Mutating a helical minibinder against a glutathione S-transferase-like protein

The starting design is a 63-residue minibinder whose two helices lie along the greasy N-terminal helical stretch of its target, a glutathione S-transferase-like protein from Betaproteobacteria. The structures and all effects on binding are computed predictions, not measurements.

Target: MKPLIRFFFRTLRILLGPVMLMKERLSRPAALRRSAEQQAEVDSQCNGLVLYQFKTCPFCIKVRQEMHRLSLPIARLDAQHDALNRTALLQGSGAAKVPCLKITSADGSVQWLTESGAIIDHLRGRFAV

Starting design: MSKKKLEKILNKITKILVFLAKIGMSFVEKLAKEGDFSEEERKEIQKDMEELMKMLEYLTGHF

The two are predicted to dock like this:
């Protein structure tokens, strides 16, 4: 019975995942446009930002859609299949939960922001014009 | 194939998958209650059920 249950969940993830990613692609919002100079400043600030995420996590998708809407080239690290990324996430934020935004300030200090709503509020407050 | 046609096909596939997933989840829930599972195994099943519920909520547009 245990292998049957594991097979059930594995099979559903394989079937549902592509549908979720297709829905994300088809529902992608229009991206904010900035002057080349404004966008270069945004890109520079995004160098200090990293998103730990799963491809098929709904909350991660919500954050990725907002990043696209705000034209933010934030690096995305896989915490689902990459053990090094998962370990770094656990050690930094205290939990292996996604989405999580790693914020490295100019002085080298690091903040780990959890919860998709908080992440979206941070990005909107910092980069929305 | 137009974007609207693709969206209609995806909606149909989504409805079928959500329906089948809900049936399977009911069966797994029954097995977990009646079966010979440890507390650790029940917690893992519950975690997997919660993750699947979130995926289904996203697919139905409730988010």
């Amino acid at each position: 019975m245990k292998p049957l249950i594991r097979f059930f969940f594995r099979t559903l993830r394989i079937l549902l995942g592509p549908v979720m990613l297709m829905k994300e692609r088809l529902s992608r919002p229009a991206a904010l446009r900035r002057s080349a100079e404004q966008q270069a400043e945004v890109d520079s600030q995004c160098n200090g930002l990293v998103l730990y995420q799963f491809k098929t996590c709904p909350f991660c998708i919500k954050v990725r859609q907002e990043m696209h809407r705000l034209s933010l080239p934030i690096a995305r690290l896989d915490a689902q299949h990459d053990a090094l990324n998962r370990t770094a996430l656990l050690q930094g934020s205290g939990a292996a939960k996604v989405p999580c935004l790693k914020i490295t300030s100019a002085d080298g200090s690091v903040q780990w922001l959890t919860e998709s709503g908080a992440i979206i509020d941070h990005l909107r407050g910092r980069f929305a014009v | 194939m137009s974007k609207k046609k693709l969206e209609k096909i995806l909606n149909k596939i989504t409805k079928i998958l959500v329906f089948l997933a809900k049936i399977g989840m009911s069966f797994v829930e029954k097995l977990a209650k009646e079966g010979d599972f440890s507390e650790e195994e029940r917690k893992e099943i519950q975690k997997d059920m919660e993750e699947l519920m979130k995926m289904l909520e996203y697919l139905t547009g409730h988010f």

The binder's first helix runs from target L26 back toward I5, F8 and F9. The second returns past target F9, L12, L16 and M20, and near its end binder Y58 sits among target M20, K23, P58 and I61. Each variant is made from the working design, the best so far, and compared with it.

K3F, E7Y, L17V and F63V together are predicted to be very harmful. Both new aromatics touch target L26, but F3 lacks the lysine's hydrogen bond to that residue's backbone. The shorter V17 keeps target L16 and loses L15, while V63 finds no steady partner. The lost hydrogen bond and thinner hydrophobic cover are plausible causes.

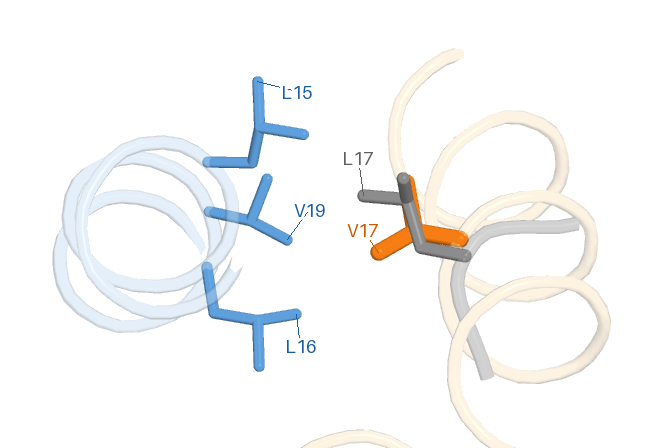
L17V beside target L15, L16 and V19, with the old side chain gray, the new one orange and target residues blue. These views use one predicted model apiece and draw its polar contacts as dashes; a bond that most other predictions lack is treated as absent in the text.

With G24W and Y58L, the modelled interaction gets much weaker. Binder G24 only grazes target F8, whereas Y58 fills a niche and hydrogen bonds to the backbone of target E24. The variant cannot be placed reliably, so crowding by tryptophan and loss of the tyrosine ring are both guesses.

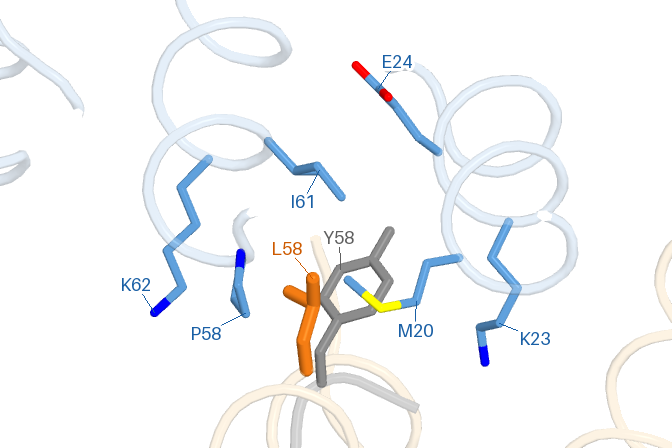
Y58L with target M20, K23, E24, P58 and I61.

Combining K3V with L17W is also predicted to do a lot of harm. Valine gives up both the contact and the hydrogen bond with target L26. W17 meets the same target leucines as before, L15 and L16, so its bulk adds no partners, and binder L10 loses target V19.

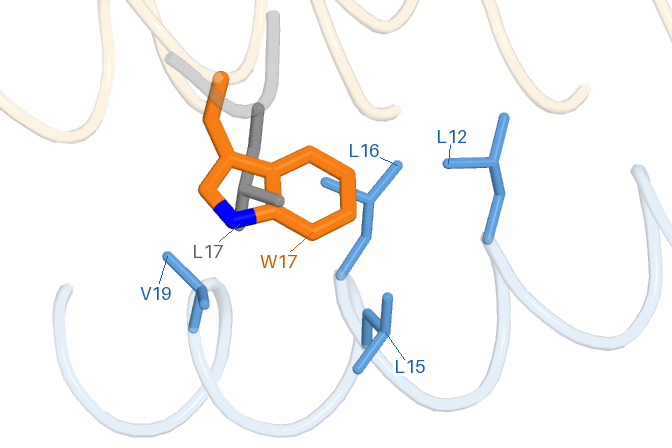
L17W near target L12, L15, L16 and V19.

V28M, D48S, L52A and F63E are predicted to be harmless but bring no gain, so they are not kept. M28 and S48 retain their predecessors' partners, while the small A52 keeps target F9 and loses F8 and L12. New salt bridges, from binder E63 to target K62 and binder E44 to target R6, may offset that loss.

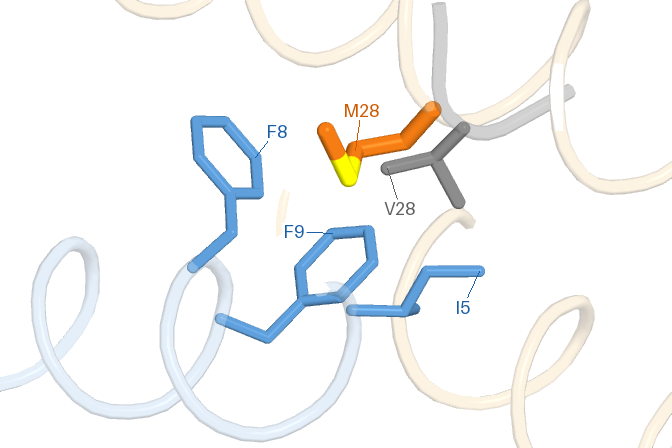
V28M alongside target I5, F8 and F9.

M25R with L52Y makes the modelled interaction far weaker. Binder M25 rests against target F8, but arginine hardly reaches it and brings a charge to an oily surface. Y52 trades target F8 for L16, and binder A21 loses target L12. Poorer cover of this patch could come from either mutation.

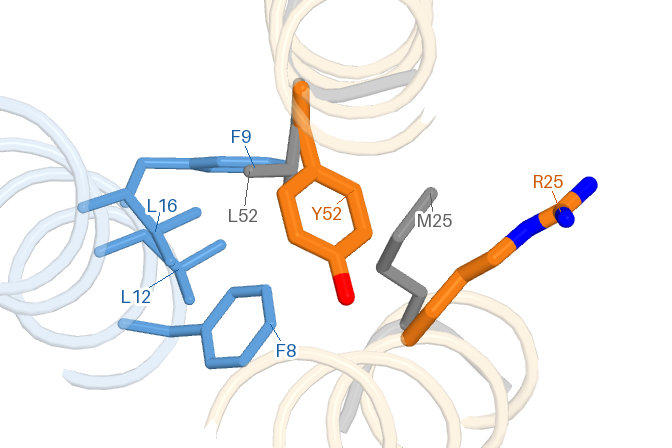
L52Y and M25R with target F8, F9, L12 and L16.

The set M55L, Y58E, L59M and G61Y is predicted to be very harmful. Binder M55, Y58 and L59 normally gather around target M20, with G61 just brushing target K23. The variant has no dependable placement. A carboxylate seems a poor substitute for a ring in that largely hydrophobic niche, but its effect is not isolated.

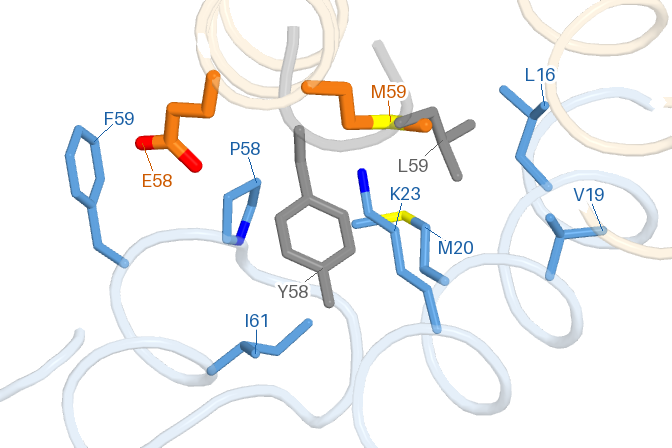
Y58E and L59M, with the variant laid onto the earlier design's pose, near target V19, M20, K23, P58 and I61.

L10V and K54N are predicted to be helpful, and both enter the working design. Binder L10 touches target V19, M22 and K23, whereas valine meets K23 and L26. N54 stays against target F59, and binder M55 gains target P58. Shorter side chains may let the helices settle differently, and shedding a positive charge may suit this rather basic site.

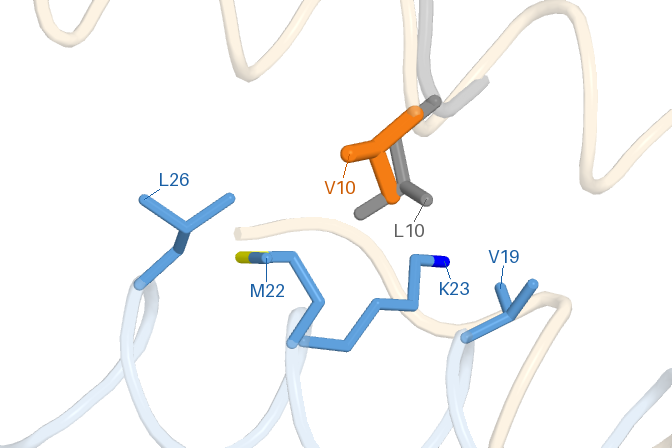
L10V among target V19, M22, K23 and L26.

After D48N and L52I, the modelled interaction gets stronger again, and both are carried forward. N48 stays on target F9 and replaces a salt bridge to R13 with a hydrogen bond. I52 leaves target F8, keeps F9 and L12, and adds R13 and L16, while binder I45 gains target F9. The branched isoleucine may seat the second helix better, though the credit belongs to the pair.

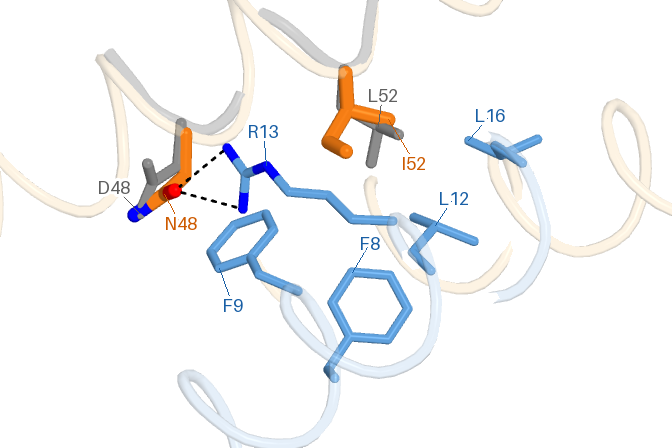
L52I and D48N beside target F8, F9, L12, R13 and L16.

L6M plus L31E leaves the modelled interaction about the same, and neither is kept. Methionine does leucine's hydrophobic job on target L26. Binder L31 has no steady partner in the working design, and E31 reaches target M1, a contact at the very end of the chain that may be worth little.

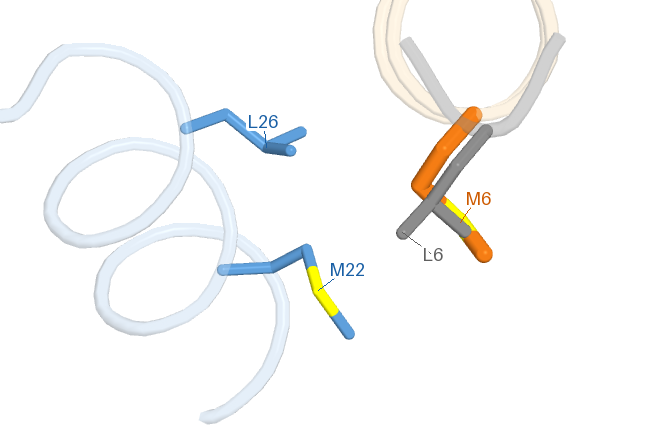
L6M near target M22 and L26.

Pairing K8S with L31E is likewise predicted to be harmless, and the working design stands. Binder position 8 has no lasting contact with either side chain, and E31 again touches target M1 without evident benefit.

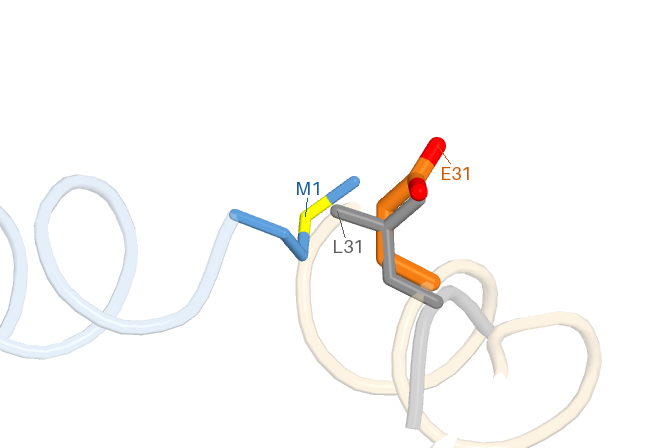
L31E next to target M1.

L6I, E7W, V10M and Y58F weaken the modelled interaction. W7 keeps target L26, but binder positions 3, 6 and 10 all lose it, and M10 retains only target M22. F58 still occupies the tyrosine's niche, yet has no hydroxyl for the backbone of target E24. A looser first helix and the missing hydrogen bond could both contribute.

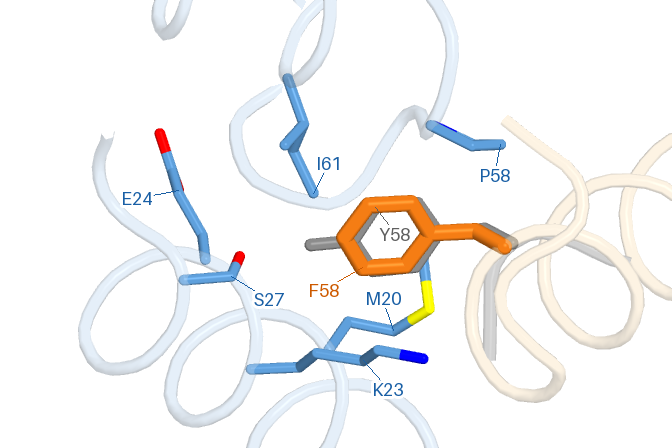
Y58F among target M20, K23, E24, P58 and I61.

G24M with M49L is predicted to be strongly harmful. L49 keeps target F9, and M24 reaches target I5 and F8, where glycine makes almost no contact. At the other end of the helix, however, binder L6, E7 and V10 all come off target L26. Filling the space at position 24 may lever the helix out of place, which would also fit the G24W variant.

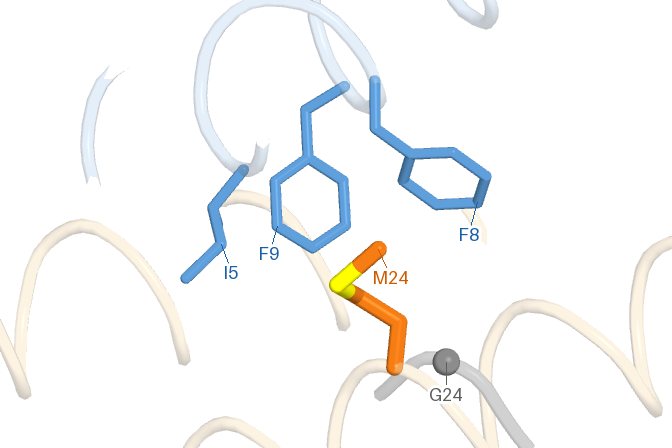
G24M, with the old binder laid onto the new pose, beside target I5, F8 and F9.

For N54P and L56A, the modelled interaction gets much weaker. Binder position 54 shifts from target F59 to P58, and alanine no longer reaches target L16. Binder I52 also loses target F9 and L16, and Y58 loses its hydrogen bond to target E24. Proline tends to distort helices, which could explain losses on both sides of it.

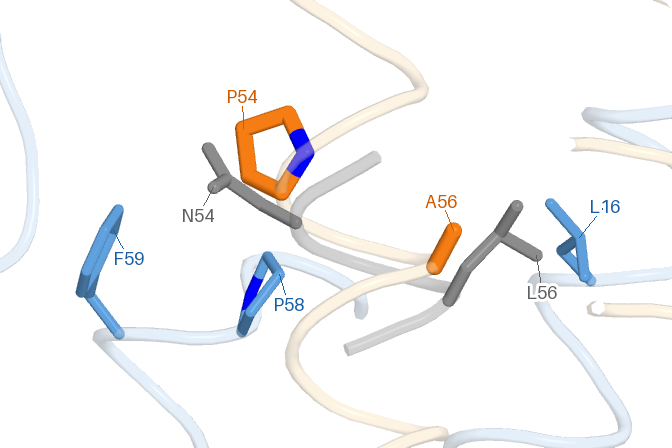
N54P and L56A with target L16, P58 and F59.

L17F and F63L are predicted to be harmful. F17 adds target L12 to L15 and L16. Binder F63 by now lies against target P58, F59 and K62, and leucine drops K62. The hydrogen bond from binder Y58 to target E24 goes too, so losses near the binder's tail may outweigh the added contact, or the ring may fit poorly at position 17.

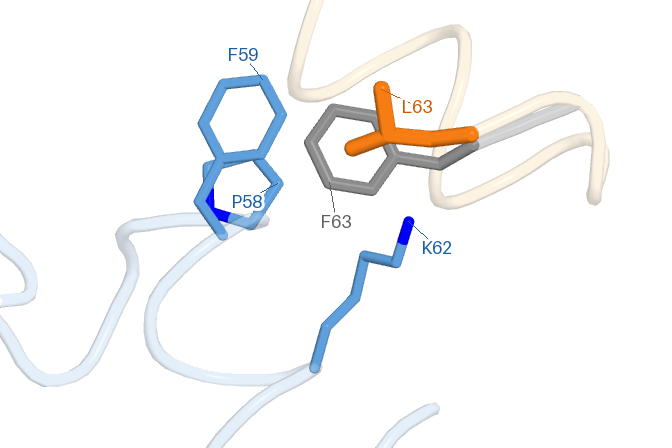
F63L near target P58, F59 and K62.

K4E, V28I, L31E and G61Q are predicted to be helpful, and all four join the working design. I28 offers a little more hydrocarbon to the same target I5, F8 and F9, and binder M25 gains F9. Backbone hydrogen bonds appear from binder Q61 to target K23 and from binder D36 to target K2, although binder E7 and V10 lose target L26. E4 has no steady contact, and E31 touches target M1 as it did in two neutral variants. That makes positions 28 and 61 the likelier contributors, though neither is tested alone.

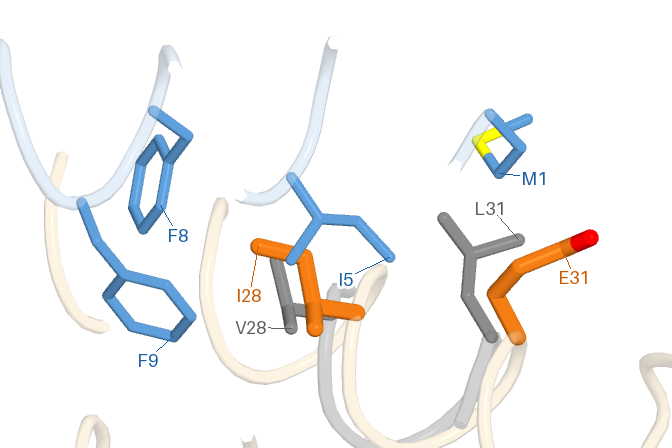
V28I and L31E alongside target M1, I5, F8 and F9.

A21Q with L56R makes the modelled interaction far weaker. Q21 still meets target L12, but R56 gives up leucine's contact with target L16, and binder M25 loses target F8. Both mutations put longer, polar side chains by a hydrophobic surface, which probably suits them poorly.

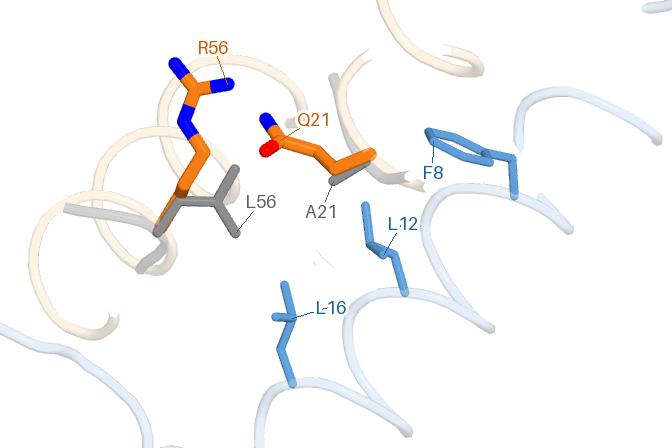
A21Q and L56R with target F8, L12 and L16.

The best design overall carries K4E, L10V, V28I, L31E, D48N, L52I, K54N and G61Q. Its modelled interaction is much stronger than the starting design's, and its interface is predicted with confidence.

Final design: MSKEKLEKIVNKITKILVFLAKIGMSFIEKEAKEGDFSEEERKEIQKNMEEIMNMLEYLTQHF

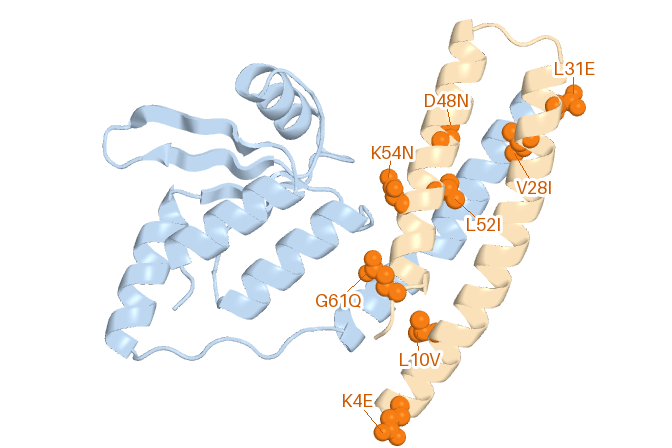
The final complex, with the target pale blue, the binder pale orange and side chains that differ from the start as orange spheres.

For this target, the predictions favor a continuous strip of mostly medium-sized hydrophobic side chains. Binder M25, I28, M49 and I52 cover the patch around target F8 and F9, while binder L17, M55, L56 and L59 continue over target L15 to M20. They also favor tyrosine at binder position 58, with its ring between target M20 and P58 and its hydroxyl at the backbone of target E24. Polar contacts line the edges: binder K3 to the backbone of target L26, binder E41 to target K2, binder N48 and E51 to target R13, and the binder's C-terminal backbone to target K23.

The predictions argue against bulk at binder position 24, replacing K3 or L17, long polar or charged side chains at 21, 25 and 56, and proline in the second helix. Since every variant combines mutations, these preferences are inferences from the combinations.